Substitutions in a minibinder against LSm1

The target is U6 snRNA-associated Sm-like protein LSm1 from Cyanidiaceae.

Target sequence: MSDALVDDLDKRVLVYLRDGRFFLGYLRSFDQYGNLTLEDATERVVVNDEAFADIPRGLQVFRGENVVLFGAVDSEQRELEFLRKLRRVTEEEIRRMEQAVAEDHAALRRRERLEWPAFDDGAL

Starting minibinder sequence: SFFFFAFYYIVLIFLLVKSDKKAQKLLEKLVEAINDPKKYKKRLKKFMKYAKKNYDEEDFKYIMDLMKEHIEKSGSPNAPEFLEVLKEFQ

In silico complex, binder last:
């Protein structure tokens, strides 16, 4: 267990948190409780396989209980393949896109449960 | 014993399906079963079936490749068995 984490020190790691956020940064320390310290961390936000933003966050400490998984970046080719499918946007734009997705999902749930705002005749 | 290098690839899949809550839930359940080979196998089939139905061919192939990398590099003694499951979806 601890040997694998030692091997990841000073490597760039991708972290997935329980609240759904993703971070990239250099693993500088960990402890017996799984708390992690990342330097030069960025929060990576992705929407709909369309767009991403990397938001600088600097030095970040994550409590072990909030970390779902993390792993050292193992393939720059896979990283590049992932990012090339996406458009890089600003923090402001990615937040608007996240908001739009949340509104679409809420509207879809309303339509499925309660409302018939337009009759679907299938011909259109 | 469960801190394998392969988690990078599974986290990439989480990131790819971030906006798909059902895919996220299926993938989280898969990871929860990492120490129970029978549950893992069942949940792997369920995730891959969902992904094949709901993603276009290019994205599904990418998900498949990432899942193969995750399993191959996981250090699991059951990796061959799980890779056989993935062949059902190729």
């Amino acid at each position: 267990m601890s040997d694998a984490l030692v091997d990841d020190l000073d490597k760039r790691v991708l972290v997935y948190l329980r609240d759904g956020r993703f971070f990239l940064g250099y693993l500088r320390s960990f402890d017996q409780y799984g708390n992690l310290t990342l330097e030069d961390a960025t929060e990576r936000v992705v929407v709909n396989d369309e767009a991403f933003a990397d938001i600088p966050r600097g030095l970040q400490v994550f409590r072990g209980e909030n970390v779902v998984l993390f792993g050292a970046v193992d393939s720059e080719q896979r990283e590049l393949e992932f990012l090339r499918k996406l458009r890089r946007v600003t923090e402001e734009e990615i937040r608007r896109m996240e908001q739009a997705v949340a509104e679409d999902h809420a509207a879809l749930r309303r339509r499925e449960r309660l409302e018939w705002p337009a009759f679907d005749d299938g011909a259109l | 014993s469960f801190f394998f290098f392969a988690f990078y690839y599974i986290v990439l899949i989480f990131l790819l399906v971030k906006s798909d809550k059902k895919a996220q839930k299926l993938l989280e359940k898969l990871v929860e079963a990492i120490n129970d080979p029978k549950k893992y196998k069942k949940r792997l089939k369920k995730f891959m079936k969902y992904a094949k139905k709901n993603y276009d061919e290019e994205d599904f192939k990418y998900i498949m490749d990432l899942m193969k990398e995750h399993i191959e590099k996981s250090g699991s003694p059951n990796a061959p068995e799980f890779l056989e499951v993935l062949k059902e979806f190729q």

Every structure and binding outcome here is a computer prediction, not a measurement.

Step 1 makes three substitutions in the binder, Leu15→Ala, Lys18→Tyr and Val31→Asn, and predicted binding is reduced. In the starting design, Leu15 on helix 1 lies against target Phe22, Arg44, Val46 and Phe82. Lys18, in the following loop, touches target Phe22 and forms a salt bridge with Glu98, while Val31 on helix 2 meets target Leu69. The variant cannot be placed reliably, so its contacts are unknown. Lost nonpolar surface and a lost charge pair are both plausible causes. The starting sequence remains the working design.

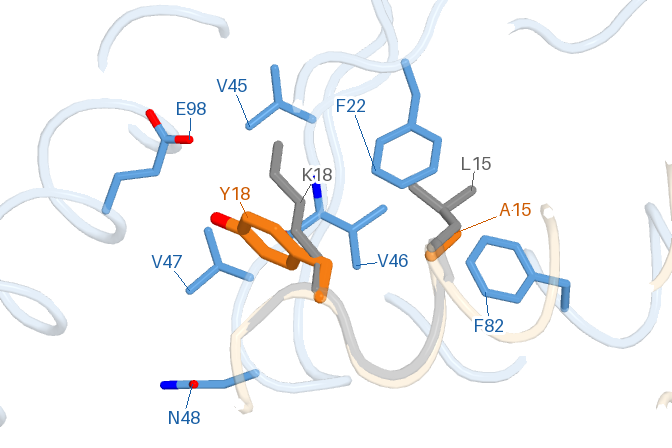
Lys18→Tyr and Leu15→Ala are overlaid near target Phe22, Val46, Phe82 and Glu98, with old side chains in gray, new ones in orange and target residues in blue. Dashes in these pictures mark polar contacts in a single prediction; the text follows the consensus of the predictions, so the two can differ.

Step 2 combines Phe14→Ile, Leu16→Tyr and Tyr62→Leu. The variant is predicted to bind far worse and is dropped. On binder helix 1, Phe14 covers target Tyr16, Phe22 and Leu69, and Leu16 touches target Phe82. Tyr62 on helix 4 also rests against Phe82 and hydrogen bonds to the target backbone there and at Arg78. No dependable binding arrangement emerges for the variant. Removing two aromatic rings and enlarging Leu16 could spoil the fit, but the effects cannot be separated.

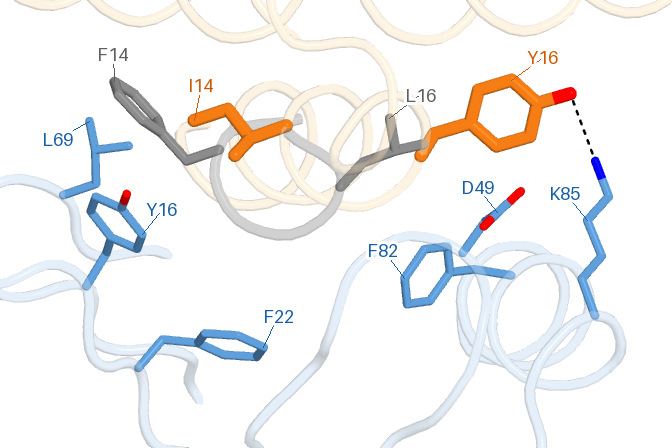
Phe14→Ile and Leu16→Tyr are shown with target Tyr16, Phe22, Leu69 and Phe82.

Step 3 is Lys73→Arg alone, which is expected to give a weaker binder. Lys73 on binder helix 4 forms a salt bridge with Asp74 in a target loop. Arginine keeps the positive charge and could in principle do the same, but the modelled complex is too uncertain to tell. The contacts do not explain this result, and lysine stays.

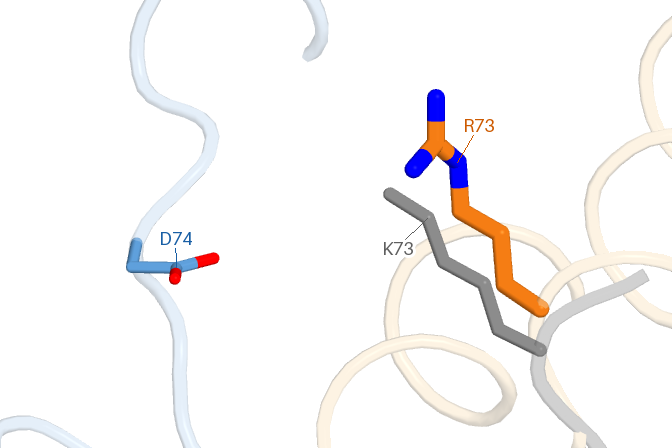
Lys73→Arg is shown beside target Asp74.

In step 4, Tyr8→Arg, Phe14→Trp and Leu16→Asn together score far below the working design. Binder Tyr8 on helix 1 lies against target Leu14 and the stretch from Gly71 to Asp74, with hydrogen bonds to Glu79 and the Ser75 backbone. Arginine replaces that ring with a flexible, charged chain. Tryptophan adds bulk where Phe14 meets the target's strands, and asparagine puts a polar group where Leu16 meets target Phe82. Any of these might be responsible, and the variant's placement is unresolved. None is kept.

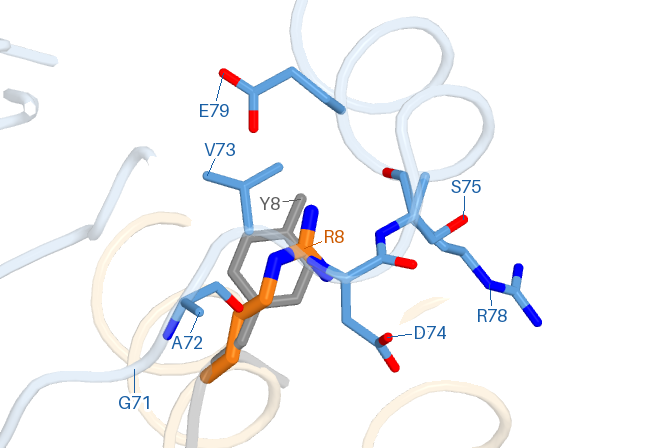
Tyr8→Arg is overlaid beside target Gly71 to Ser75, Arg78 and Glu79.

Step 5, Glu28→Ala, reduces predicted binding. Glu28 on binder helix 2 hydrogen bonds to target Tyr16, which alanine's methyl group cannot do. That bond may help position the binder, although the variant yields no trustworthy structure in which to check this. Glu28 is retained.

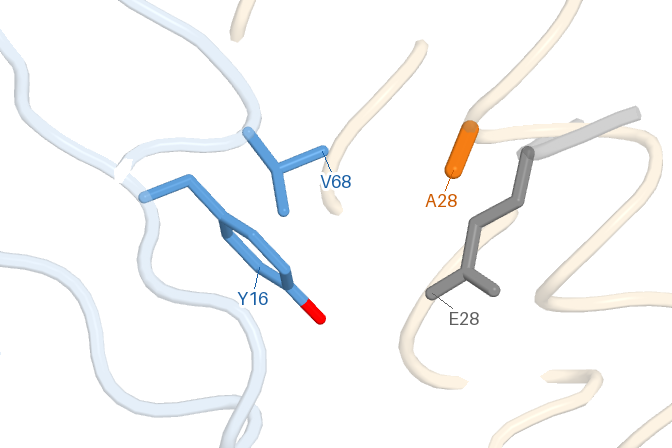
Glu28→Ala is shown with target Tyr16 and Val68.

Step 6 makes the single substitution Leu15→Met, and predicted binding is greatly improved. Methionine keeps leucine's contacts with target Phe22, Arg44, Val46 and Phe82 and also reaches Leu14. This largely nonpolar site lies between the target's strands and a helix, and a longer, unbranched side chain probably follows its shape more closely. Other contacts adjust too. Binder Ile10 now meets target Leu69, Leu12 meets target Arg78, and Asp65 forms a salt bridge with that arginine. Binder Lys18 loses its contacts with Phe22 and Glu98, and Ser19 its hydrogen bond to the backbone of target Asn48. The Met15 variant becomes the working design.

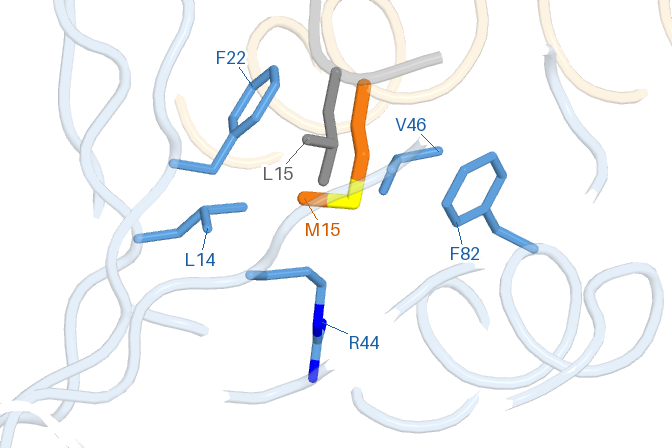
Leu15→Met is shown among target Leu14, Phe22, Arg44, Val46 and Phe82.

Step 7 introduces Leu12→Tyr, Met15→Tyr and Tyr62→Lys, and the result is expected to be a much weaker binder. The binder shifts on the target. Position 12 on helix 1 trades target Leu14 and Arg78 for Phe82. Tyr15 still touches Phe22 and Val46 and hydrogen bonds to the Arg44 backbone, but no longer reaches Leu14 or Phe82. Lys62 gives up the tyrosine's contacts with Arg78 and Phe82 for a salt bridge with target Asp49. Binder Tyr8 also slips off Leu14, Gly71 and Ala72, while Phe7 picks up Phe70 and Gly71. The new contacts apparently do not make up for the lost packing, though no single substitution can be blamed. The working design is unchanged.

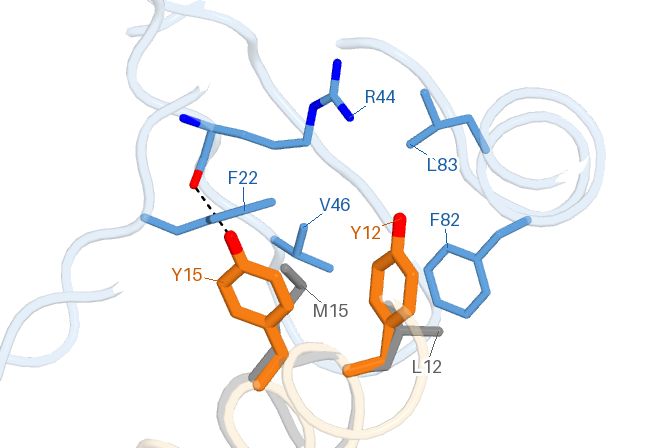
Met15→Tyr and Leu12→Tyr are overlaid near target Phe22, Arg44, Val46 and Phe82.

With Met15→Ile in step 8, the design is predicted to bind much worse. The binder moves, and Ile15 only grazes target Tyr16 and Phe22 instead of filling methionine's site. Binder Tyr8, Leu12 and Phe14 lose contact with target Ser75, Arg78 and Phe22, respectively. Since isoleucine is also hydrophobic, shape is the likely problem: it branches right next to the backbone and has less reach. Met15 stays.

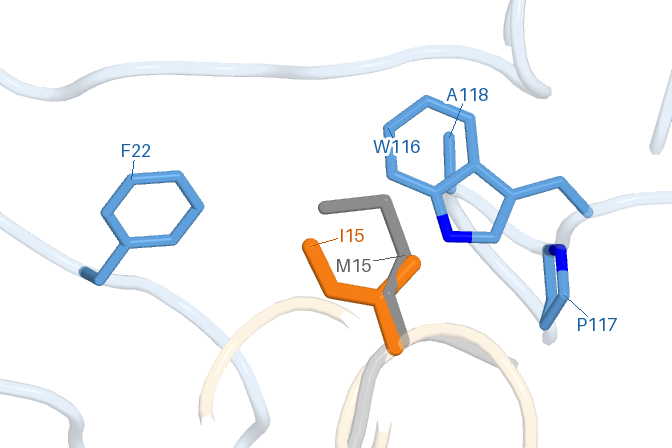
Met15→Ile is overlaid near target Phe22, Trp116, Pro117 and Ala118.

Step 9 tries Asp65→Trp, and predicted binding falls sharply. Asp65 on binder helix 4 sits against target Arg78 and pairs with its charge. Tryptophan can stack against arginine in some settings, but here the complex has no well-defined arrangement. The lost salt bridge, the added bulk or both may account for the drop, and the substitution is discarded.

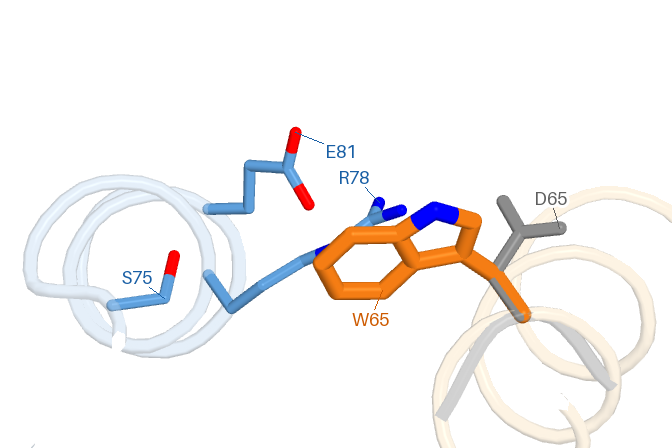
Asp65→Trp is overlaid beside target Ser75, Arg78 and Glu81.

Step 10, Val11→Gln, scores far below the working design. Val11 on binder helix 1 sits among target Leu14, Tyr16, Phe22 and Leu69, a hydrophobic patch on the strands. Glutamine would bring an amide into a place with few partners to replace the water it sheds. This is a likely cause, although the variant's position on the target is uncertain. Valine is kept.

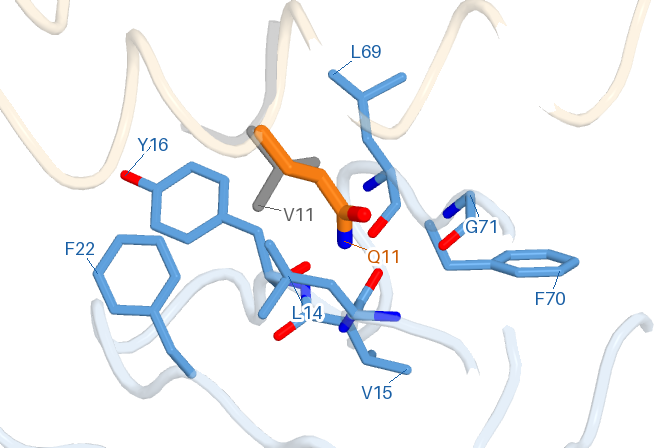
Val11→Gln is overlaid among target Leu14, Tyr16, Phe22 and Leu69.

In step 11 the substitution is Phe14→His, and predicted binding is greatly reduced. Where Phe14 covers target Tyr16, Phe22 and Leu69, His14 touches only Gly20, and the binder adopts a different orientation. Histidine's smaller, more polar ring seems a poor match for this patch. The earlier variants with isoleucine or tryptophan here carry other substitutions, but they too are consistent with a preference for phenylalanine, which stays.

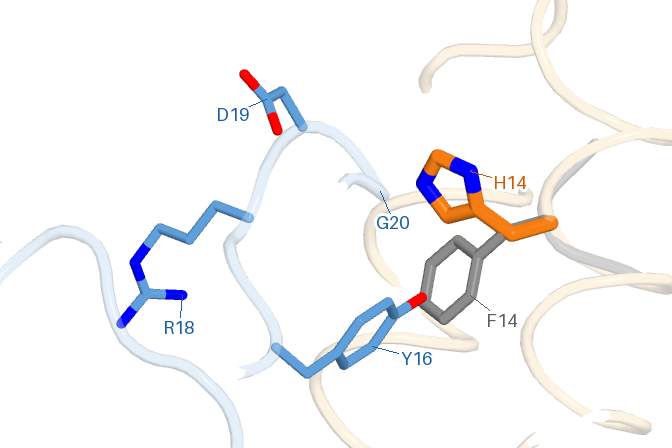
Phe14→His is overlaid near target Tyr16, Arg18, Asp19 and Gly20.

Step 12 makes Met15→Gln, giving what is expected to be a far weaker binder. Gln15 keeps contact with target Phe22 and Phe82 but loses Leu14, Arg44 and Val46. Glutamine resembles methionine in length and flexibility, with a polar amide in place of the sulfur and methyl group. Together with the leucine and isoleucine results, this suggests that the site needs both reach and nonpolar character. The working design keeps Met15.

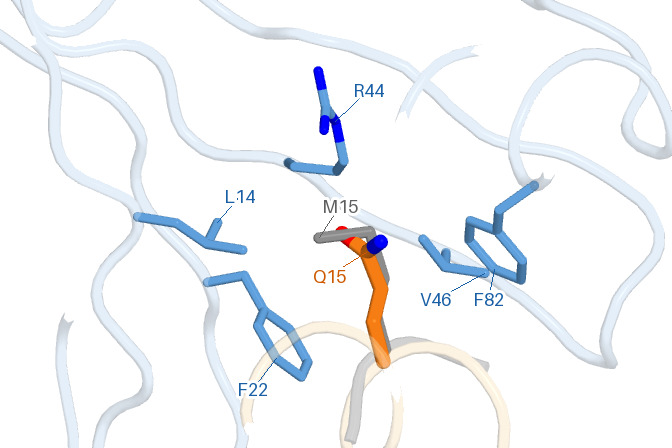
Met15→Gln is shown among target Leu14, Phe22, Arg44, Val46 and Phe82.

Step 13 is Glu58→Met, and predicted binding is essentially unchanged. Glu58 on binder helix 4 only brushes target Lys85 in the working design, and methionine makes no lasting contact with the target. The position appears peripheral, with little to lose or gain from this exchange. The substitution is not carried forward.

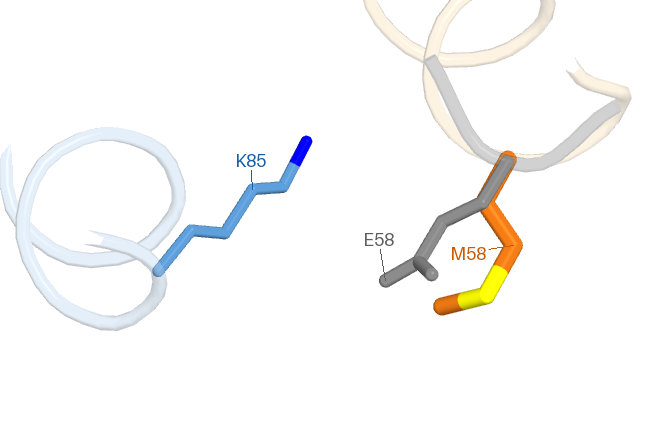
Glu58→Met is shown beside target Lys85.

Step 14 combines Ala6→Asn, Tyr8→Phe and Tyr62→Phe, and the variant is predicted to bind better. Ala6, in the loop before binder helix 1, has no persistent target contact, whereas Asn6 touches target Gly71 and hydrogen bonds to the Ala72 backbone. Phe8 loses the tyrosine's hydrogen bond to the Ser75 backbone but keeps its packing against Leu14 and Gly71 to Ser75. Phe62 gives up the packing and backbone hydrogen bond at target Arg78, stays on Phe82, and adds Glu81 and Lys85 along the same helix. Both hydroxyl groups thus seem dispensable in this combination, though the gain cannot be assigned to any one substitution. All three enter the working design.

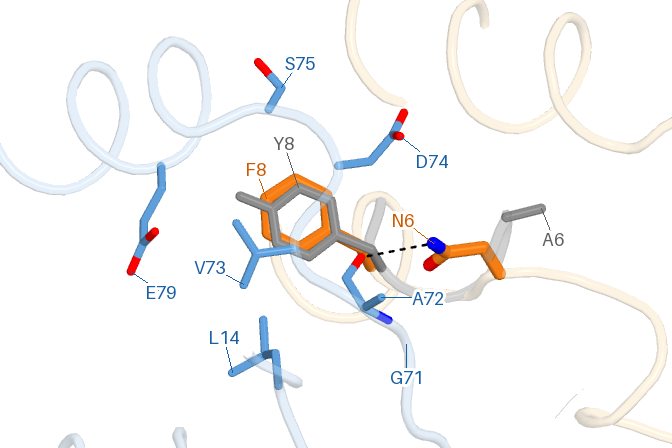
Tyr8→Phe and Ala6→Asn are shown with target Leu14, Gly71 to Ser75 and Glu79.

After Tyr9→Ala in step 15, the design scores far below the working design. Tyr9 on binder helix 1 hydrogen bonds to target Asp74 and lies against Asp74, Ser75 and Arg78, while alanine keeps no stable contact. Nearby, binder Asn6 loses its bond to Ala72 and Phe8 loses touch with Asp74, and binder Glu69 ends up close to the like charge of Asp74. Farther off, Lys18 loses a hydrogen bond to the target's Val46 backbone as Ser19 gains one to that of Asn48. Tyr9 probably steadies the binder against the Asp74 loop, though this step cannot distinguish the roles of its ring and its hydroxyl. Tyrosine is retained.

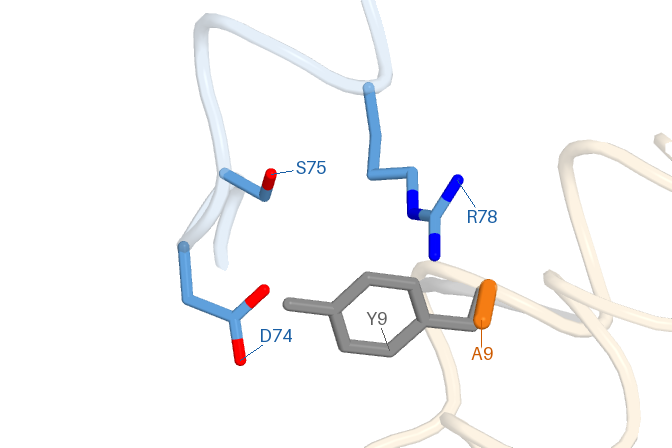
Tyr9→Ala is shown with target Asp74, Ser75 and Arg78.

Step 16 makes Val11→Ile, and predicted binding stays about level. Isoleucine keeps valine's contacts with target Leu14, Tyr16, Phe22 and Leu69 and adds Phe70. In contrast to glutamine, a slightly larger nonpolar side chain seems to be accommodated, but the extra contact brings no clear benefit. Val11 stays.

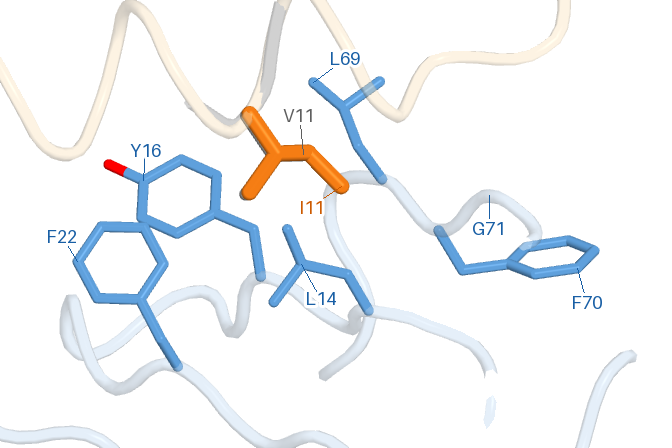
Val11→Ile is shown among target Leu14, Tyr16, Phe22, Leu69, Phe70 and Gly71.

The best design overall is the one from step 14, carrying Ala6→Asn, Tyr8→Phe, Leu15→Met and Tyr62→Phe. It is predicted to bind far better than the starting design, and its interface is modelled with confidence.

Final minibinder sequence: SFFFFNFFYIVLIFMLVKSDKKAQKLLEKLVEAINDPKKYKKRLKKFMKYAKKNYDEEDFKFIMDLMKEHIEKSGSPNAPEFLEVLKEFQ

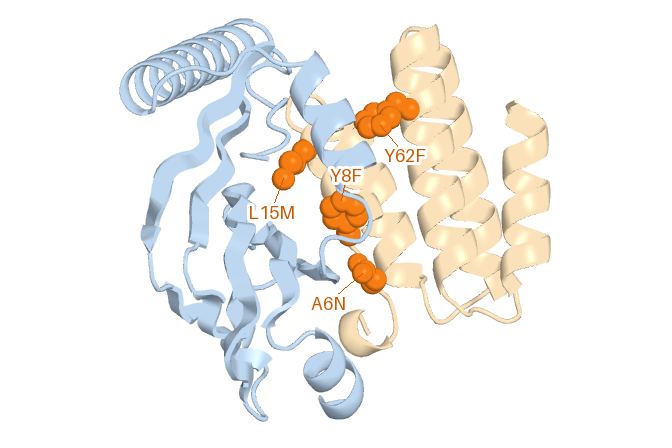
The final complex is shown with the target in pale blue, the binder in pale orange and the side chains that differ from the start as orange spheres.

The predictions favor a binder that lays a hydrophobic helix face across target Leu14, Tyr16, Phe22 and Leu69. On that face, they favor a compact nonpolar residue at binder position 11, either valine or isoleucine, and phenylalanine at 14. At 15 they favor methionine, long and flexible enough to span target Leu14, Phe22, Arg44 and Phe82. Along the target's Gly71 to Ser75 stretch, the preferred set is Asn6, Phe8 and Tyr9, and Phe62 lies against the target helix at Phe82. Of these, only Tyr9 is tested on its own.

Around this core, the predictions favor keeping binder Asp65 opposite target Arg78, Lys73 opposite Asp74, and glutamate at 28, while position 58 looks more permissive. They argue against polar side chains at 11, 14 or 15, isoleucine at 15, trimming Tyr9 to alanine, and replacing the charge at 65 with a bulky ring.